User: The target is the 4-vinyl reductase 4VR from Methanocaldococcus.

Target sequence: MKLILTAETAKQLSKTEESKEIPDDEKLIKKSIELLLKGESKKKVPVEFFKVMVYIAIKKMLEYGNAITFYEIGYEFGKHLDIKDLNDLKEFFEKANLGELEVVSEDPLILKVNNCTLCSNLEFDEPICYLDAGILAGALENILNSVVVVDEFECMATGGDACYFKVEVVKD

Starting minibinder: SDEEERELIEYLRNADVEAVVDEAERLGVDPDYARRVLEEAKDYEPEDATPEVIARFLRFRNLLERRARRAARRQ

Structure prediction before any mutation:
Amino acid sequence: MKLILTAETAKQLSKTEESKEIPDDEKLIKKSIELLLKGESKKKVPVEFFKVMVYIAIKKMLEYGNAITFYEIGYEFGKHLDIKDLNDLKEFFEKANLGELEVVSEDPLILKVNNCTLCSNLEFDEPICYLDAGILAGALENILNSVVVVDEFECMATGGDACYFKVEVVKD
Amino acid sequence: SDEEERELIEYLRNADVEAVVDEAERLGVDPDYARRVLEEAKDYEPEDATPEVIARFLRFRNLLERRARRAARRQ
């Protein structure tokens, strides 16, 4: 005999009220990032697996026209990084093996990612690094104490020598 | 700014929603996303938009401009 459990019934079967409390998303995201960066696992994952998954994700992104979702995912991740200045951000890109971040120009603010791990060896006819653009936007918001918009205007996937991002600060 | 941000908001709030959504779809932008942006723009006078709202409008513009430039290169 099987019991049919609803969310209400499952909650009633809990042993403690404390085990039912759901952390808010900000705390959960920050904790998840902290655990990721501690890197205690000795398991290795082939980078080729991630690149295949990234390739498929980009194909679906373009098919569905939902690049904004990928930007927002990156933004959510980036705003929860403990990043105080551009050197912290450069160090994060190096630690995460996302590529080498450089400042190309301060006005307009233009950033460059060399040897982009996610888009290198991929071929597309348009810039595709919406995830990186979002990560930069979220992190830069903390660095600049201002809302920013990041737009990739040149990409390794389109044959560029690097990925280039223009940063626009929203004035208010 | 300024003038660019105000001009964008005025453009979006006065835009023919169906025409812009149709153009967005032809350019490979999710029409539901485009519709949400345009409908949101009608809720604001330019001076009332927060930085977060303005950023959503700027991202939509940047995405449309990128898709339009791509389409022009293919012609």

All structures and binding effects here are computed, and would take experiments to confirm.

The first trial changes the binder's Gly28 to Ala and Arg66 to Gln. What happens?

Advisor: The pair is predicted to be strongly deleterious, leaving no reliable binding pose. In the starting design, Arg66 on helix 4 forms a salt bridge with target Asp151 and hydrogen bonds to Tyr130 and the nearby backbone. Neutral Gln cannot keep that salt bridge, though the change at loop residue Gly28, which grazes target Leu62 and Gly65, may also matter.

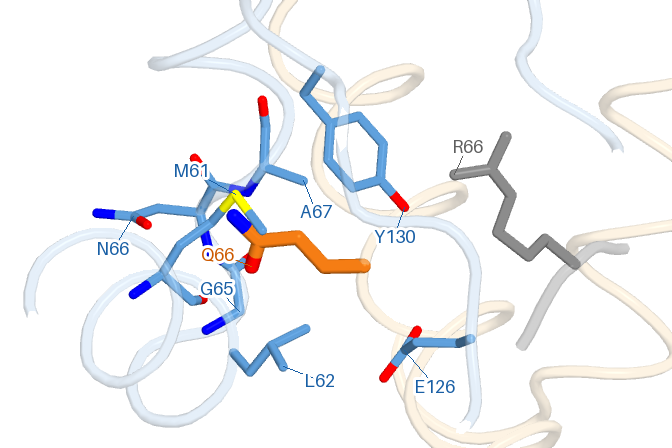
Arg66 to Gln, overlaid on the earlier pose near target Glu126 and Tyr130, with the old side chain gray, the new orange and the target blue. Here and below, any dashes link polar atoms that lie close in one sampled model; only those that persist from model to model count as bonds in the text.

User: What about Val29 to Asn with Arg66 to Tyr?

Advisor: The modelled interface deteriorates severely, and the binder's placement becomes uncertain. Loop residue Val29 only brushes target Gly65, so the lost charge at 66 seems the likelier cause, although neither substitution is tested alone.

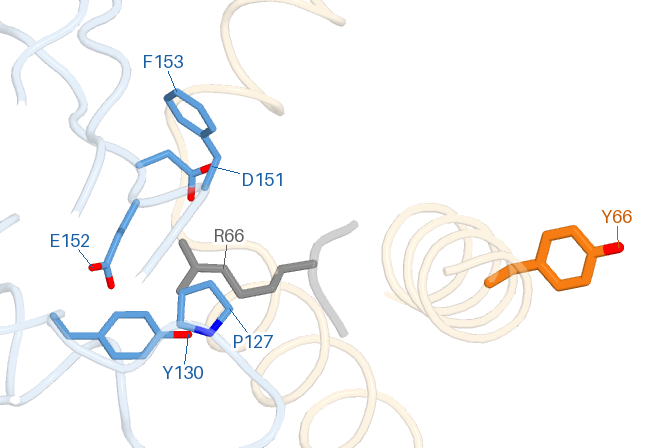
Arg66 to Tyr, overlaid on the earlier pose near target Tyr130 and Asp151.

User: And Ile54 to Trp, Asn62 to Tyr and Arg70 to Trp, all in helix 4?

Advisor: Together they are predicted to be harmful. Tyr62 gains a hydrogen bond to target Glu168, but Trp54 largely loses the packing Ile had against target Val170. Trp70 lies against the target's Asp125 and Glu126 without Arg's salt bridges. The losses may outweigh the gain, and the starting design remains the current lead.

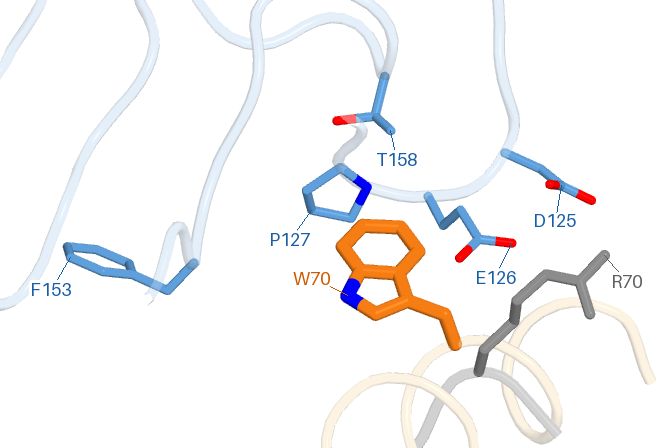
Arg70 to Trp beside target Asp125, Glu126 and Pro127.

User: How do Pro46 to Arg and Arg67 to Lys fare?

Advisor: The modelled interface improves, making this the current lead. Loop position 46, previously without a steady contact, now hydrogen bonds to the backbone of target Lys171. On helix 4, Lys67 keeps the salt bridge to target Glu126 and also rests against it. Either substitution could be responsible.

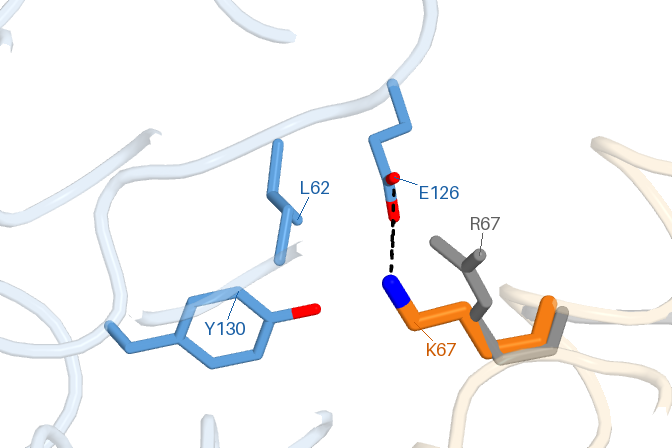
Arg67 to Lys near target Leu62, Glu126 and Tyr130.

User: What does Pro51 to Leu do by itself?

Advisor: It is predicted to be very harmful, with no dependable pose remaining. Pro51 sits at the start of helix 4 against target Val147, Val170 and Asp172. Leu is also hydrophobic, so Pro's compact shape or rigid backbone is probably what counts.

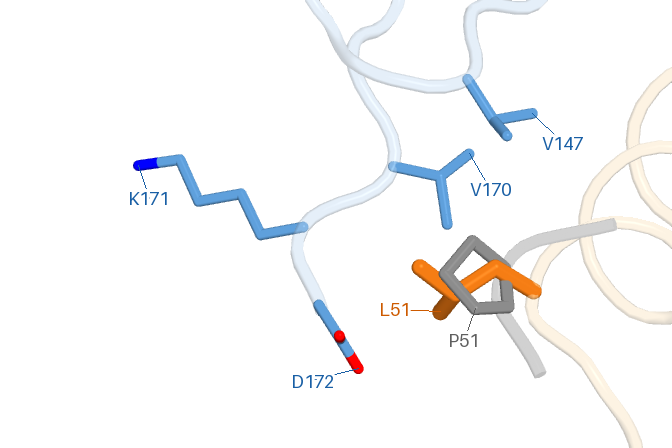
Pro51 to Leu, overlaid on the earlier pose near target Val147, Val170 and Asp172.

User: Next come Arg59 to Asn, Asn62 to Ser and Lys67 to His.

Advisor: This set is predicted to be markedly deleterious. Arg59, on helix 4, lies across target Ile68, Tyr71 and Val149, and the shorter Asn no longer reaches Val149. Ser62 draws back from target Asp151, and His67 loses the salt bridge to Glu126. The thinner contact along the helix may explain the drop.

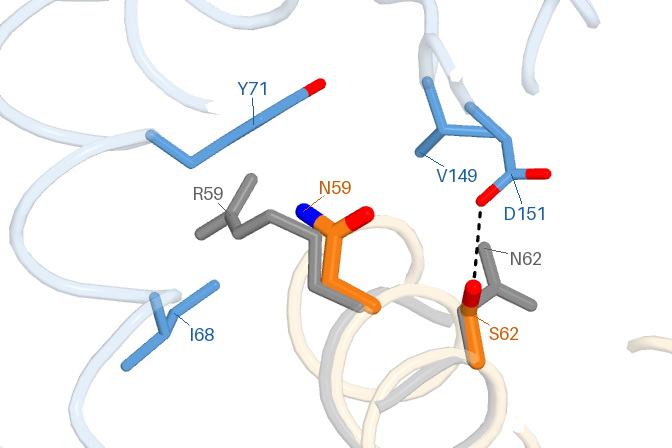
Arg59 to Asn and Asn62 to Ser near target Ile68, Tyr71, Val149 and Asp151, with the old binder overlaid on the new pose.

User: Suppose Arg66 goes to Met and Lys67 to Tyr?

Advisor: The modelled interface deteriorates. Met66 still touches target Tyr130 but cannot reproduce Arg's hydrogen bonds or its salt bridge to Asp151. Tyr67 leaves target Glu126 to hydrogen bond with the backbone of Met61 and Leu62, which apparently does not compensate.

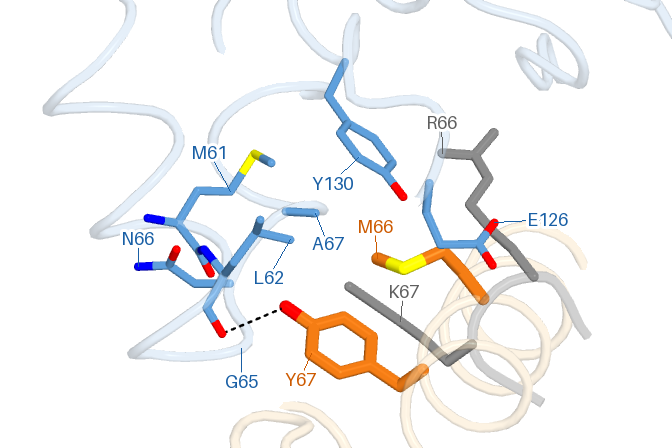
Arg66 to Met and Lys67 to Tyr near target Met61, Leu62, Glu126 and Tyr130.

User: What of Asp30 to Glu, Pro51 to Arg and Glu52 to Asn?

Advisor: They are predicted to be highly harmful, and no trustworthy pose emerges. In the current lead, loop residue Asp30 makes a backbone hydrogen bond with target Gly65, and Glu52 leans on target Val147. Losing Pro51 could be enough, given the Leu result, but the other substitutions may contribute.

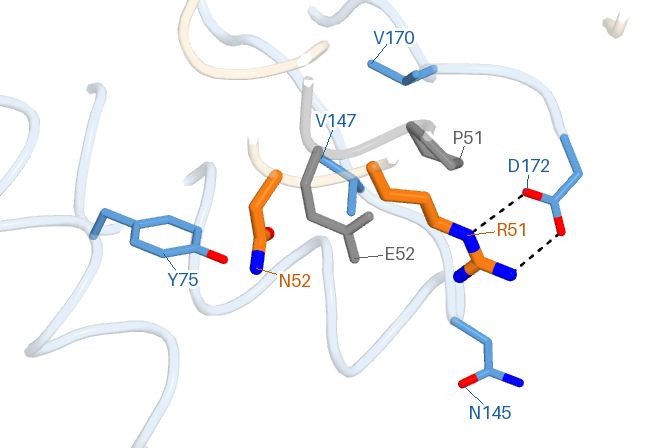
Pro51 to Arg and Glu52 to Asn near target Val147, Val170 and Asp172.

User: And Gly28 to Ser with Arg59 to Glu?

Advisor: The modelled interface deteriorates sharply, to the point that the pose is unreliable. Glu would bring a shorter, negative side chain to the hydrophobic patch that Arg59 covers, on an already acidic face of the target. Gly28 may also give its loop a shape that Ser disfavors, so the cause stays open.

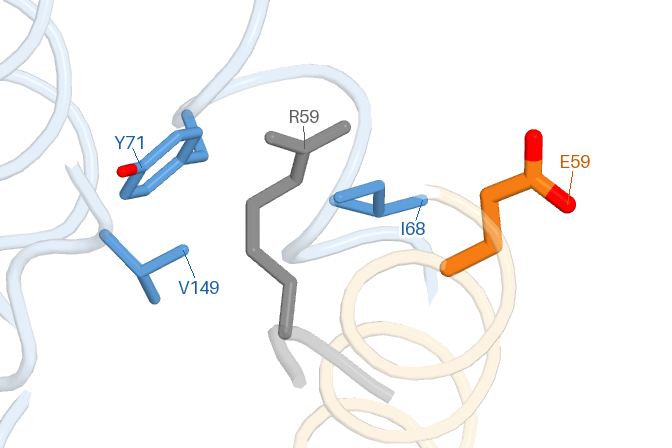
Arg59 to Glu, overlaid on the earlier pose near target Ile68, Tyr71 and Val149.

User: What happens with Lys67 to Val alone?

Advisor: It is predicted to be neutral, and the current lead keeps Lys. Val has no steady contact with the target, so the salt bridge to Glu126 disappears, while the binder's Arg73 picks one up with target Asp125. The charge at 67 therefore looks dispensable.

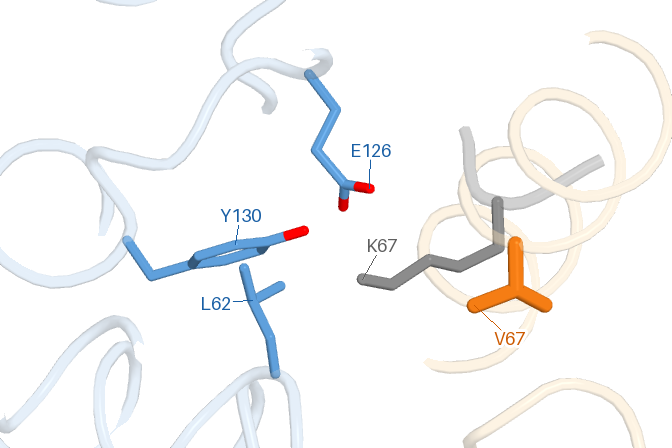
Lys67 to Val near target Leu62, Glu126 and Tyr130.

User: How about Ala55 to Phe and Arg74 to Lys?

Advisor: A strongly deleterious effect is predicted, with no credible pose. Ala55, on helix 4, just skims target Val147, Val149 and Val170, where a Phe ring may not fit. Lys could in principle keep Arg74's salt bridge to target Asp125, so crowding at 55 is the more plausible explanation.

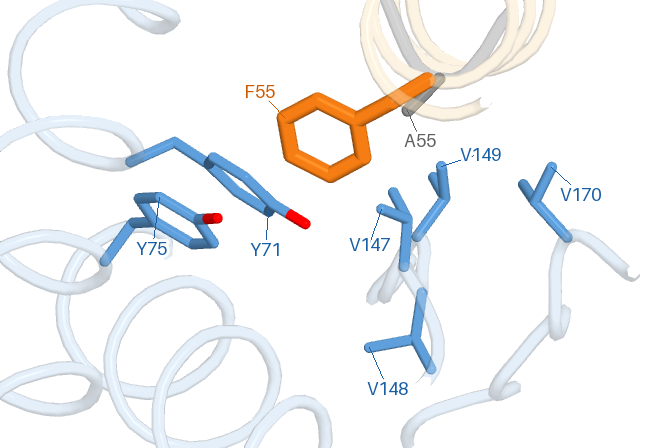
Ala55 to Phe near target Tyr71, Val147, Val149 and Val170.

User: Then Asp30 to Ser with Glu52 to Phe?

Advisor: These are predicted to be harmful. Ser30 retains the backbone hydrogen bond to target Gly65, and Phe52 meets target Val147 as Glu did. The pose shifts, but the contacts themselves do not explain the decline.

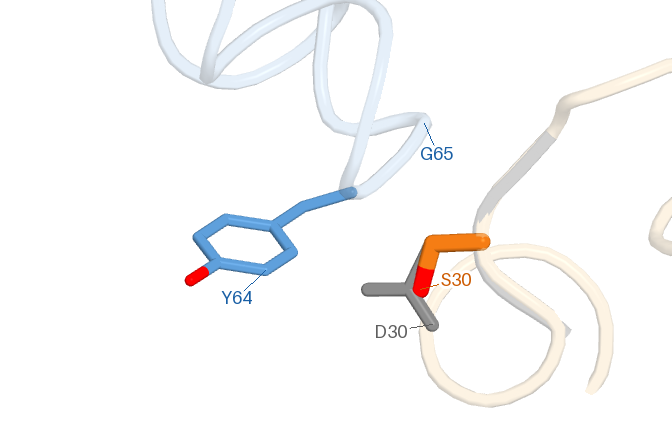
Asp30 to Ser beside target Tyr64 and Gly65.

User: What does Arg59 to Trp do?

Advisor: This substitution is predicted to be beneficial and joins the current lead. Trp keeps the contacts with target Ile68, Tyr71 and Val149 and extends to Ala67 and Tyr130. Its broad ring probably covers this hydrophobic patch better than Arg's slender chain. The gain comes even though binder Arg61 loses its salt bridge to target Glu168, and Arg66 its hold on Tyr130.

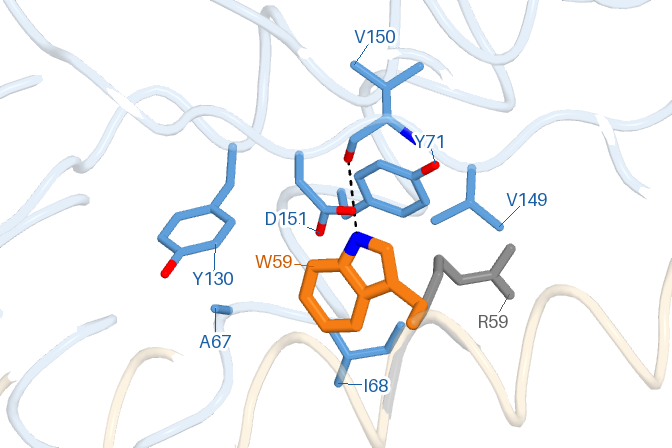
Arg59 to Trp among target Ala67, Ile68, Tyr71, Tyr130 and Val149, with the old binder overlaid on the new pose.

User: And Arg70 to His?

Advisor: It is predicted to be harmless but no better, so the current lead stands. His gives up the salt bridges to target Asp125 and Glu126, yet stays against both and hydrogen bonds to the backbone of Asp125. Close contact can apparently stand in for charge here.

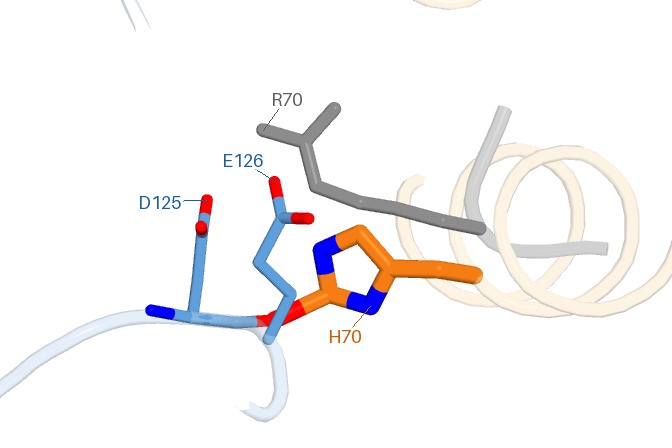
Arg70 to His beside target Asp125 and Glu126.

User: What about Tyr44 to His, Arg69 to Phe and Arg70 to Tyr?

Advisor: The combination is predicted to be helpful and becomes the current lead. Tyr70 trades Arg's salt bridges for packing against target Glu126 and Pro127 and a hydrogen bond to the backbone of Phe153, while binder Arg74 now pairs with Glu126 as well as Asp125. Loop position 44 and helix position 69 have no steady target contact before or after. That points toward Tyr70, without isolating it.

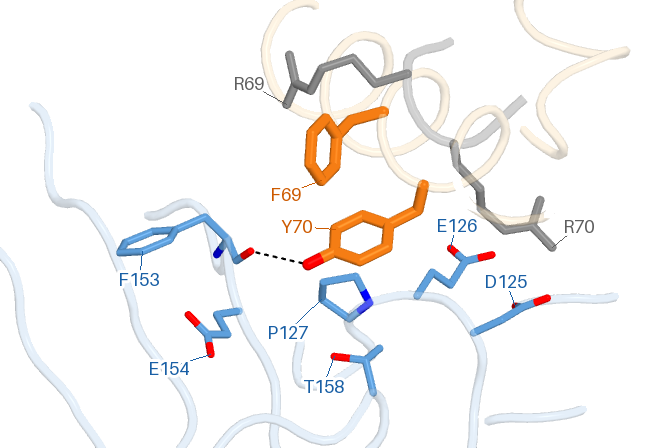
Arg70 to Tyr and Arg69 to Phe, with target Glu126, Pro127 and Phe153.

User: And Asp30 to Gln, Arg66 to Leu and Tyr70 to Asn?

Advisor: The modelled interface deteriorates drastically, leaving the pose in doubt. Leu66 cannot form the salt bridge to target Asp151, and Asn70 is probably too short to replace Tyr against Pro127 and Phe153. Gln30 could still offer its backbone to target Gly65, but the effects cannot be separated.

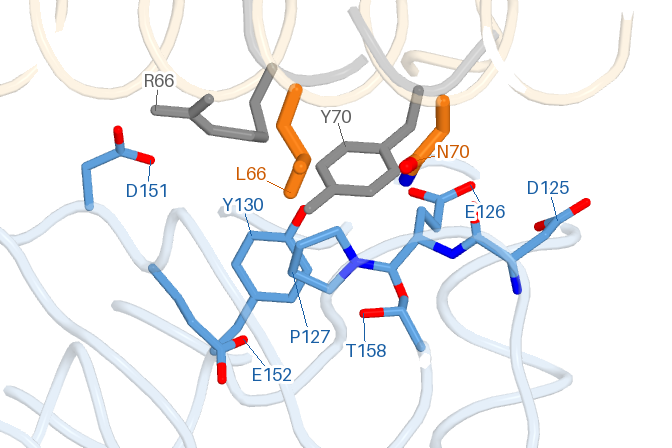
Tyr70 to Asn and Arg66 to Leu, overlaid on the earlier pose near target Glu126, Pro127 and Asp151.

User: Which design is best overall?

Advisor: The one carrying His44, Arg46, Trp59, Lys67, Phe69 and Tyr70. Its modelled interface is confident and far better than the starting one, although Arg46's contact with target Lys171 does not persist.

Final sequence: SDEEERELIEYLRNADVEAVVDEAERLGVDPDYARRVLEEAKDHEREDATPEVIARFLWFRNLLERKAFYAARRQ

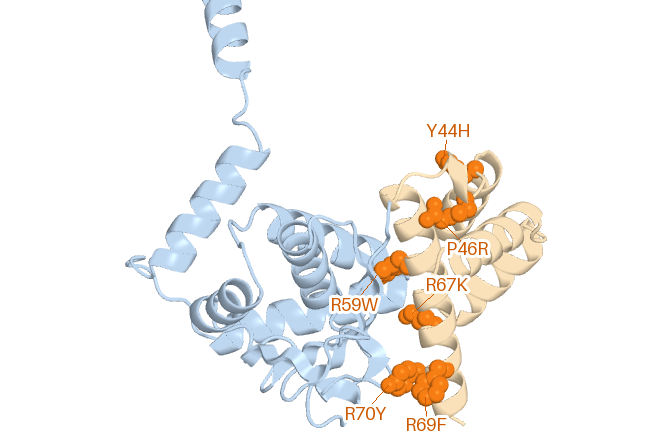
The final complex, with the target pale blue, the binder pale orange and the side chains changed from the start as orange spheres.

User: What does this target want from a binder?

Advisor: The predictions favor helix 4 carrying the interface, hydrophobic toward its start and positively charged toward its end. Binder Pro51, Ile54 and Leu58 cover the target's Val147, Val170 and Val149, with a small residue apparently preferred at 55. Position 59 favors Trp's broad ring against target Ile68, Tyr71 and Tyr130.

Further along, the predictions favor Arg66 paired with target Asp151: every variant replacing it fares worse, though always alongside other substitutions. Arg61 reaches target Glu168, and Arg74 meets Asp125 and Glu126. Charge seems optional at 67 and 70, and Tyr at 70 offers both packing and a hydrogen bond.

Replacing Pro51 is the clearest thing to avoid. On evidence from combined substitutions, the predictions also disfavor bulky rings at 54 and 55, short polar or acidic residues at 59, and changes to the loop from Gly28 to Asp30.